# Nanobody design against a Streptomyces glyoxalase-like domain protein

Target, a glyoxalase-like domain protein from Streptomyces: MTILKTYARLWADDLDRALPLLEQLTGEQPHLRVTFHAVGLGAIGDFLVIAGPAEERAKYSHASATVVVDDLDALQATLESADATINTPATDGPTGRFLYARHADGAGVEYVEWNAELVRRLIHA

Starting nanobody, numbered sequentially along the chain: QVQLQESGGGLVQPGGSLRLSCAASGFNINYHFMSWVRQAPEKGLEWVSTILGEVGLAYYKDSVKGRFTVSRDNAKNTLYLQMNSLKPEDAAQYYCARDLGFLHSPDDIELALRGQGTQVTVSS

In silico complex, binder last:
Amino acid sequence: MTILKTYARLWADDLDRALPLLEQLTGEQPHLRVTFHAVGLGAIGDFLVIAGPAEERAKYSHASATVVVDDLDALQATLESADATINTPATDGPTGRFLYARHADGAGVEYVEWNAELVRRLIHA
Amino acid sequence: QVQLQESGGGLVQPGGSLRLSCAASGFNINYHFMSWVRQAPEKGLEWVSTILGEVGLAYYKDSVKGRFTVSRDNAKNTLYLQMNSLKPEDAAQYYCARDLGFLHSPDDIELALRGQGTQVTVSS
Repeated sequence: MTILKTYARLWADDLDRALPLLEQLTGEQPHLRVTFHAVGLGAIGDFLVIAGPAEERAKYSHASATVVVDDLDALQATLESADATINTPATDGPTGRFLYARHADGAGVEYVEWNAELVRRLIHA
Repeated sequence: QVQLQESGGGLVQPGGSLRLSCAASGFNINYHFMSWVRQAPEKGLEWVSTILGEVGLAYYKDSVKGRFTVSRDNAKNTLYLQMNSLKPEDAAQYYCARDLGFLHSPDDIELALRGQGTQVTVSS
């Protein structure tokens, strides 16, 4: 089991206001920028900015990170052996399988196993 | 008002082709994850393909890879699914859906905005 990418989630009112500092700090442009339901998503470097009205972005605030792994089943086994709680069981989604976990220390994390084409395009590009 | 309208379904023989269309209004498809999902009789919704907004990156469930191509025409605000080498197991009601993908929740698939669907029937 290997972690392929870790995104620290950041919360903002407006992507256009949040991204310029991150562009300066990382020296990169966003590799993903889309509207998602009522929020804007901007992935840049190792940050995932979730921007929009406070009520809408709060739906995602229970997890502080999104972690892409190559083997979600092995990841889940490790989490359970470390007394983490699996809040959302492994579920098939369009980008791959995902789960939400709360670690024994209280950290909330989304773990995702992206499909191979998405890994190739966004991780290995 | 935000709407999606699918069309282009029909009856084909095994090995045949169809091109589905999804006309969007009230939002710009280029700024969203746009997906095709399908539902066969007595089955749940099954994800088929997604195209990422401005990036244009497309990906597919394994069973349709190489046979189906998702694309978009930004000037027409329209999503397409070209389906080739159709098999009986591809027969289903096909829907386009908005905002399935990058962030996940337990309700995303059920609550995703979608149209009324278009029927694809493959005669055996």

All structures and binding outcomes here were computed predictions, and none was checked by experiment.

## Trial 1

With D to R at position 99 and L to F at position 103, both in CDR3, the binder's hold was predicted to loosen greatly. Binder D99 had rested against target F36 and H37 and hydrogen-bonded with H37, while L103 had nestled among target F36, L41, I50 and Y60. The variant could not be placed reliably. Reversing the charge or crowding that hydrophobic pocket could each have been responsible. The starting design remained the incumbent.

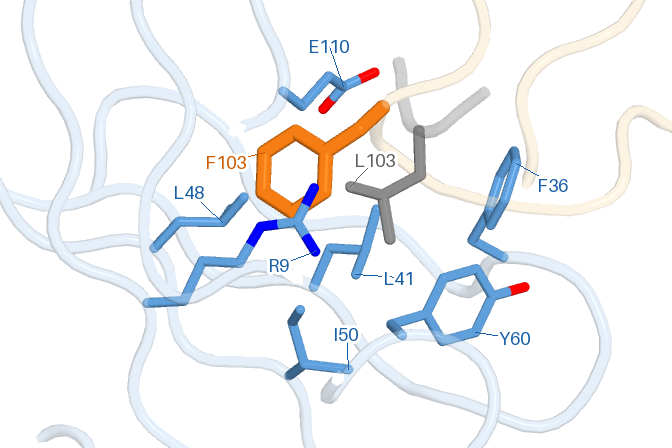
L to F at position 103, overlaid on the earlier pose, with the old side chain gray, the new one orange and target residues including F36, L41, I50 and Y60 blue. These views use one predicted model apiece and draw its polar contacts as dashes; a bond that most other predictions lack is treated as absent in the text.

## Trial 2

For D to L at position 99 and F to M at position 102, the model indicated impaired binding. Binder F102, in CDR3, had lain against target L32, L41, L48 and W114. No dependable pose emerged. Leucine cannot make aspartate's side-chain hydrogen bond to the target H37 backbone, a plausible cost, though the methionine may also have contributed. Neither substitution was kept.

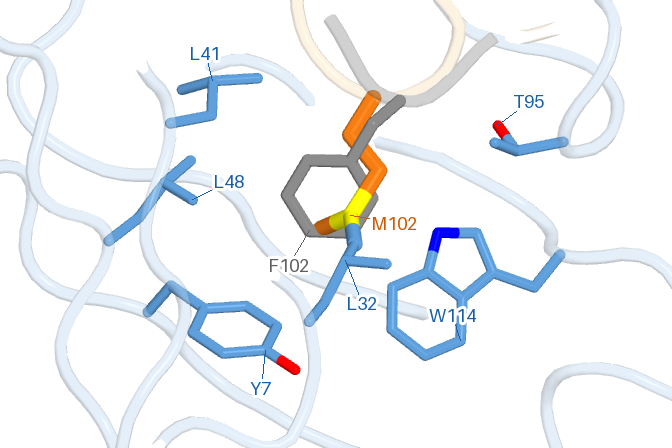
F to M at position 102, with target L32, L41, L48 and W114.

## Trial 3

Modeling suggested that, upon G to Y at position 53 and G to K at position 101, the binder lost much of its affinity. Binder G53 in CDR2 had made no consistent contact, while the G101 backbone in CDR3 had hydrogen-bonded to target T95. The variant's placement was uncertain. Glycine permits tight turns and close approaches, so larger residues may have distorted either loop. The incumbent stayed.

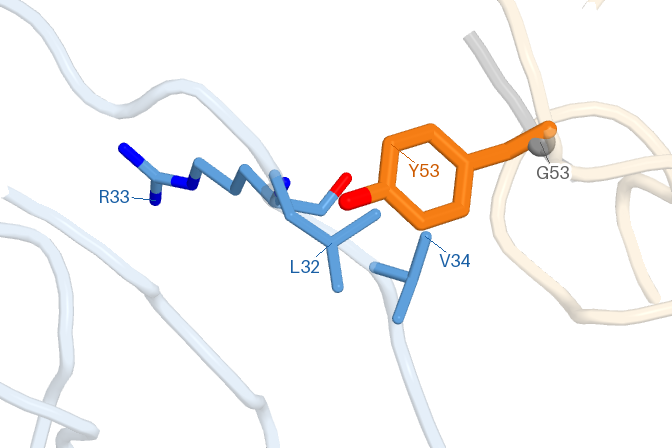
G to Y at position 53, overlaid on the earlier pose, with target L32, R33 and V34.

## Trial 4

Given F to T at position 33 and E to L at position 54, the binder's grip was expected to weaken sharply. Binder F33 in CDR1 had only grazed target V34 and T95, as E54 in CDR2 had grazed target R33. Such faint contacts did not explain the loss, and the variant had no trustworthy pose to inspect. It was discarded.

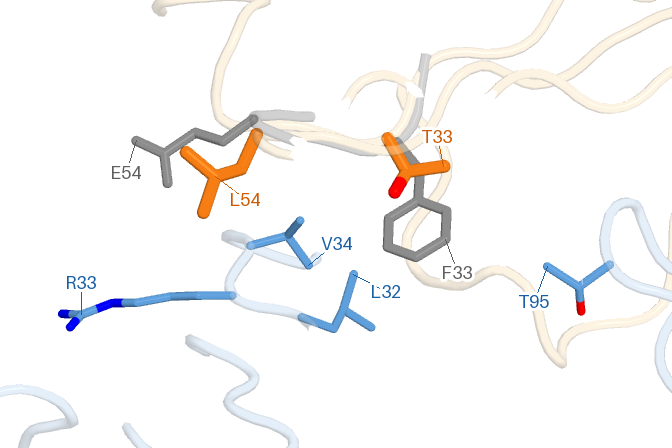
F to T at position 33 and E to L at position 54, overlaid on the earlier pose, with target L32, R33, V34 and T95.

## Trial 5

The prediction for Y to L at position 31 and D to S at position 108 was essentially unaltered binding. Binder residue 31, in CDR1, kept its backbone-to-backbone hydrogen bond with target T35, a bond that does not involve the side chain. In CDR3, S108 gave up the marginal contact of D108 with target F36 and H37, apparently at little cost. The incumbent was retained.

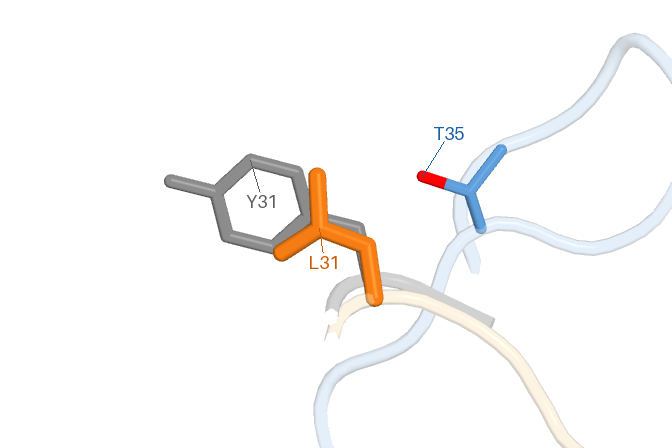
Y to L at position 31, with target T35.

## Trial 6

Upon Y to D at position 31 and V to I at position 55, the binder gained modeled affinity. Binder D31 preserved the backbone bond to target T35. In CDR2, V55 had brushed target L32 and H31, whereas I55 brushed the target's helical R121 and L122. Elsewhere, binder F33 settled against target F36, and binder G101 lost its bond to target T95. A small resettling of the loops may have helped, but neither substitution could be credited alone. Both entered the new incumbent.

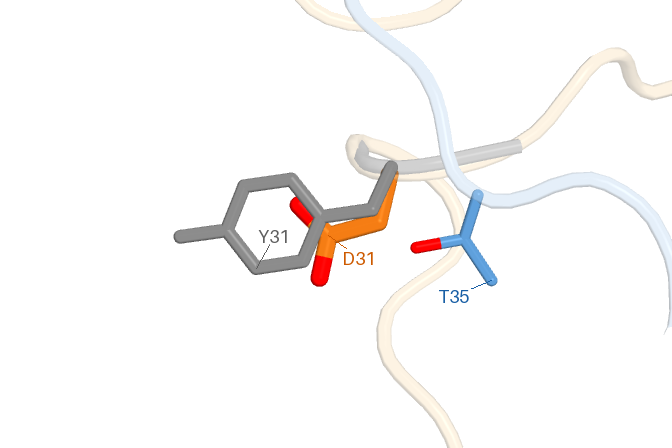
Y to D at position 31, with target T35.

## Trial 7

With D to P at position 31 and S to A at position 105, the binder's hold was predicted to loosen. Binder P31 still bonded to the backbone of target T35. In CDR3, S105 had skimmed target F98, whereas A105 sat against target Y60, and binder F102 added contact with target T95. These contacts did not account for the decline; proline's rigidity or the loss of polar groups might have. The incumbent stood.

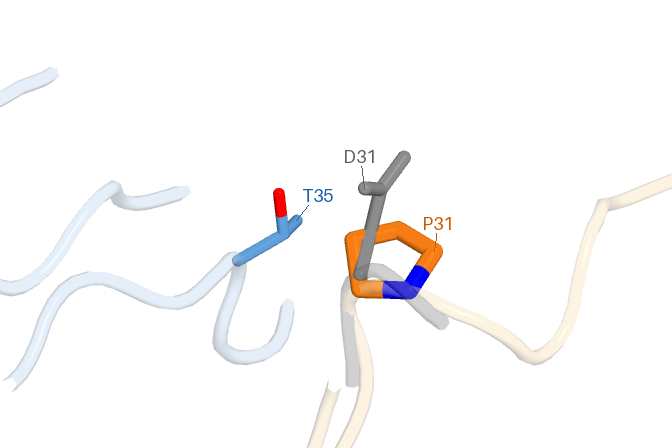
D to P at position 31, with target T35.

## Trial 8

For D to R at position 99 and L to K at position 100, the model returned severely impaired binding. Binder D99 had engaged target F36 and H37, and its CDR3 neighbor L100 had leaned on P94 in a target loop. No reliable complex was obtained. Long, positive side chains probably made poor replacements for a compact hydrogen-bond acceptor and a nonpolar contact. Both substitutions were dropped.

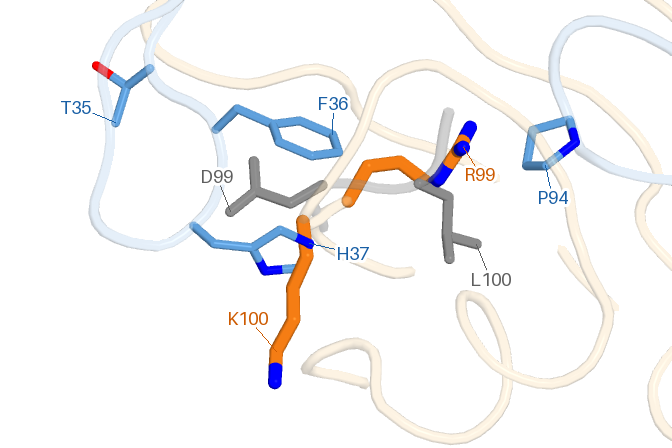
D to R at position 99 and L to K at position 100, overlaid on the earlier pose, with target F36, H37 and P94.

## Trial 9

Modeling suggested that, upon H to R at position 32 and F to H at position 102, affinity fell steeply. In CDR1, binder R32 kept the contact with target T35 and added a hydrogen bond to the target H37 backbone. Binder H102, however, left target L32, L41, L48 and W114 for T95. The pose shifted, separating binder Y59, L100 and L103 from target E117, P94 and I50, respectively. A polar ring likely suited the hydrophobic patch poorly, although its effect was not isolated. The incumbent stayed.

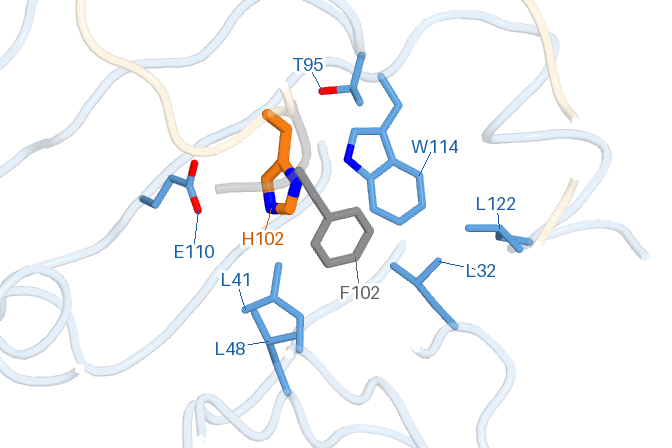
F to H at position 102, with target L32, L41, L48, T95 and W114.

## Trial 10

Given H to Q at position 32 and F to L at position 102, the binder's grip was expected to slacken greatly. Binder Q32 scarcely reached target T35, where histidine had rested. Binder L102 retained target L32 and W114 but lost L41 and L48. Binder F33 and D99 also came away from target F36, while binder H104 and P106 gained packing against target E110 and T88, respectively. The losses apparently outweighed the gains, and the variant was set aside.

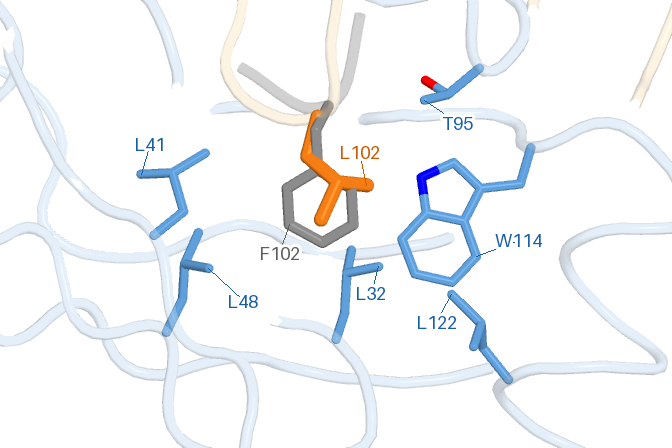
F to L at position 102, with target L32, L41, L48 and W114.

## Trial 11

The prediction for G to D at position 56 and F to L at position 102 was improved binding. Binder G56 in CDR2 had lacked a stable contact, but D56 hydrogen-bonded through its backbone to target R121, whose positive charge may also have favored a nearby acid. Binder L102 again kept only target L32 and W114, and binder F33 again left target F36.

Since trial 10 put the same leucine into the same incumbent, the difference between them pointed to harm from Q32, benefit from D56, or both. This variant became the incumbent.

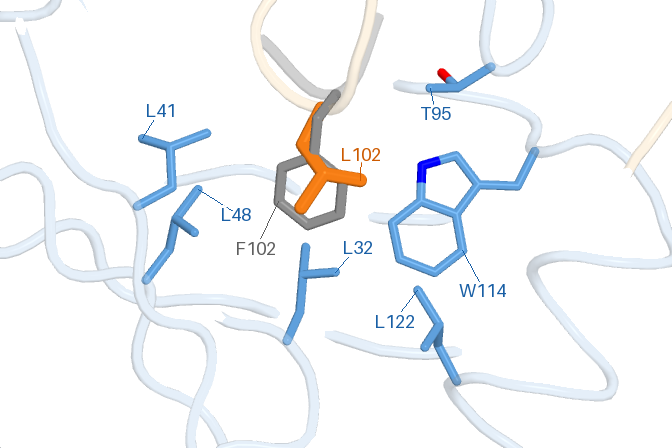
F to L at position 102, shown among target L32, L41, L48, T95 and W114.

## Trial 12

Upon D to K at position 99 and S to G at position 105, the binder lost a great deal of modeled affinity. No convincing pose was found. Lysine could not be expected to reproduce the hydrogen bonding of binder D99 at target H37, and replacing S105, which had only skimmed target F98, may have made CDR3 floppier. This matched the earlier losses on replacing D99, although each involved a second substitution. The incumbent was unchanged.

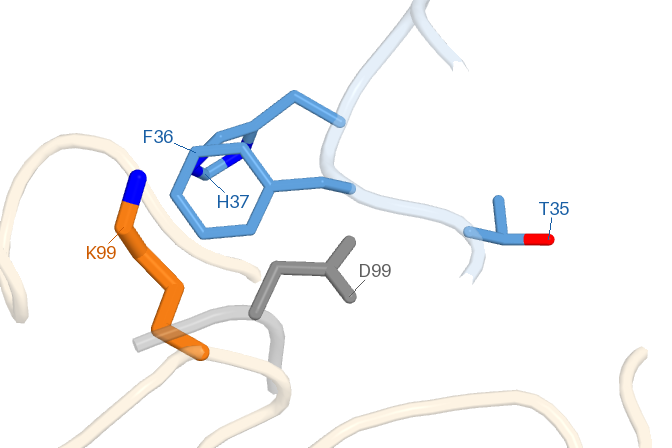
D to K at position 99, overlaid on the earlier pose, with target T35, F36 and H37.

## Trial 13

With I to V at position 55 and L to F at position 102, both returns to starting residues, the binder's hold was predicted to loosen. In the incumbent, the I55 backbone had hydrogen-bonded to target R121, whereas V55 made no lasting contact. Binder F102 reached target L41 in addition to L32 and W114. The broader hydrophobic contact seemingly did not make up for the lost CDR2 bond. I55 and L102 were retained.

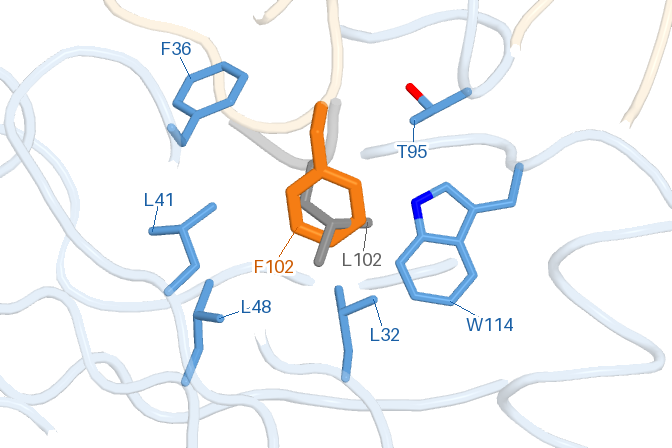
L to F at position 102, with target L32, L41, L48 and W114.

## Trial 14

For D to G at position 56 and L to R at position 100, the model indicated greatly impaired binding. Binder D56 had supplied a backbone bond to target R121, and L100 had covered target P94. The variant could not be positioned with confidence. Glycine may have loosened CDR2, and arginine, like lysine in trial 8, probably matched the nonpolar proline ring badly. The incumbent stood.

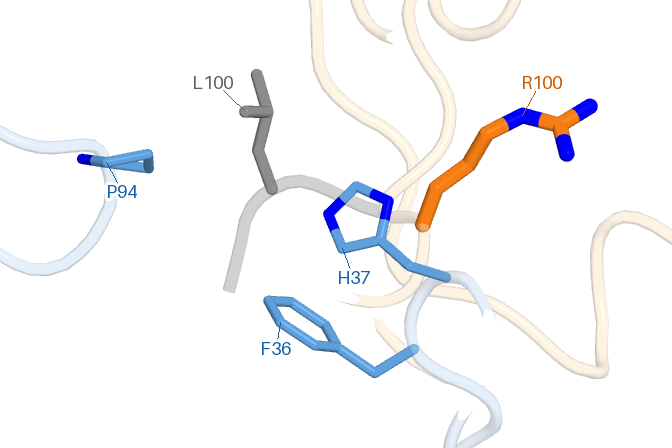
L to R at position 100, overlaid on the earlier pose, with target F36, H37 and P94.

## Trial 15

Modeling suggested that, upon L to V at position 100 and L to N at position 103, affinity dropped sharply. Binder L100 had contacted target P94, and L103 had occupied the pocket of target F36, L41, I50 and Y60. The new contacts could not be determined. Valine may have been too short, and burying asparagine's amide among hydrophobic side chains would likely be costly. Neither was carried forward.

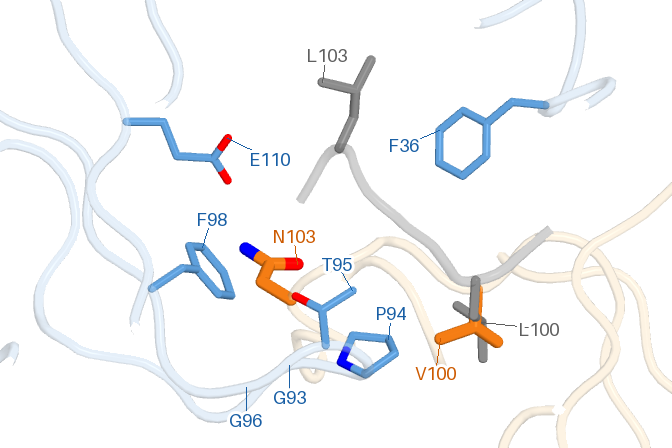
L to V at position 100 and L to N at position 103, overlaid on the earlier pose, with target F36, P94, T95 and F98.

## Trial 16

Given E to N at position 54 and I to L at position 109, the binder's grip was expected to tighten. Neither original residue had touched the target consistently. Binder N54 in CDR2 now hydrogen-bonded to the backbone of R33 in a target strand, and L109 in CDR3 lightly met target P94. A short amide is well suited to bonding with exposed backbone, making N54 a plausible contributor, though it was not tested alone. Both substitutions were kept.

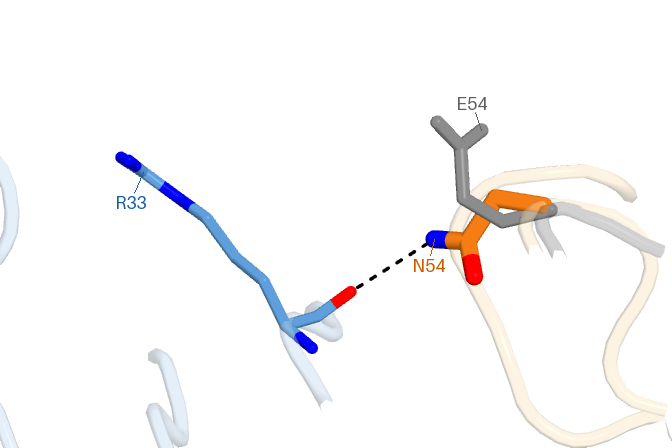
E to N at position 54, with target R33.

## The resulting design

The best design overall came from trial 16: QVQLQESGGGLVQPGGSLRLSCAASGFNINDHFMSWVRQAPEKGLEWVSTILGNIDLAYYKDSVKGRFTVSRDNAKNTLYLQMNSLKPEDAAQYYCARDLGLLHSPDDLELALRGQGTQVTVSS

It carried D31 and I55 from trial 6, D56 and L102 from trial 11, and N54 and L109 from trial 16. Its predicted binding was far better than that of the starting nanobody, and its interface was modeled with confidence.

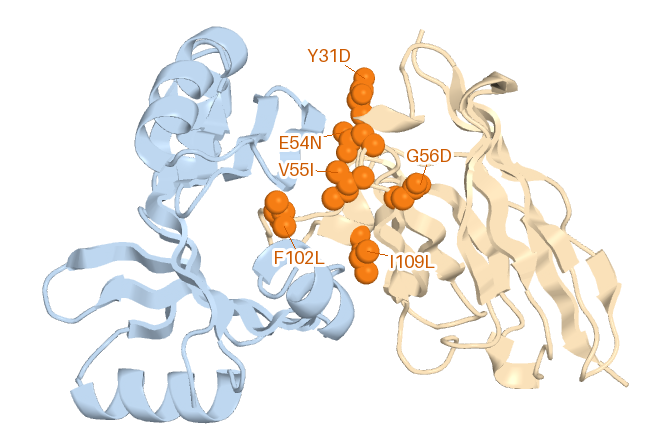
The whole final complex, with the target pale blue, the binder pale orange and the side chains that differ from the start as orange spheres.

## What this target wants from a binder

The predictions favored a hydrophobic CDR3 core flanked by hydrogen bonds. Binder L100 lay on target P94, L102 met target L32 and W114, and L103 filled the pocket of target F36, L41, I50 and Y60. Phenylalanine also fitted at position 102. On one flank, binder D99 bonded with target H37; on the other, binder H104 bonded with target T95, E110 and Y100 and rested against F98.

Around this core, they favored hydrogen bonds involving backbone: binder D31 and H32 with target T35, binder N54 with target R33, and binder I55 and D56 with target R121. Aromatic and aliphatic side chains added support, with binder F33 and L52 on target L32 and V34, framework W47 on target P94, and binder L57 and Y59 along the target helix around L118.

Because substitutions came in pairs, what to avoid remained an inference. The predictions disfavored variants that replaced binder D99 or H32, put a positive charge at position 99, 100 or 101, or introduced a polar side chain at 102 or 103. They favored leaving D99, L100 and L103 intact and keeping position 102 hydrophobic while refining CDR2 positions 54 to 56, where every improved design carried a substitution.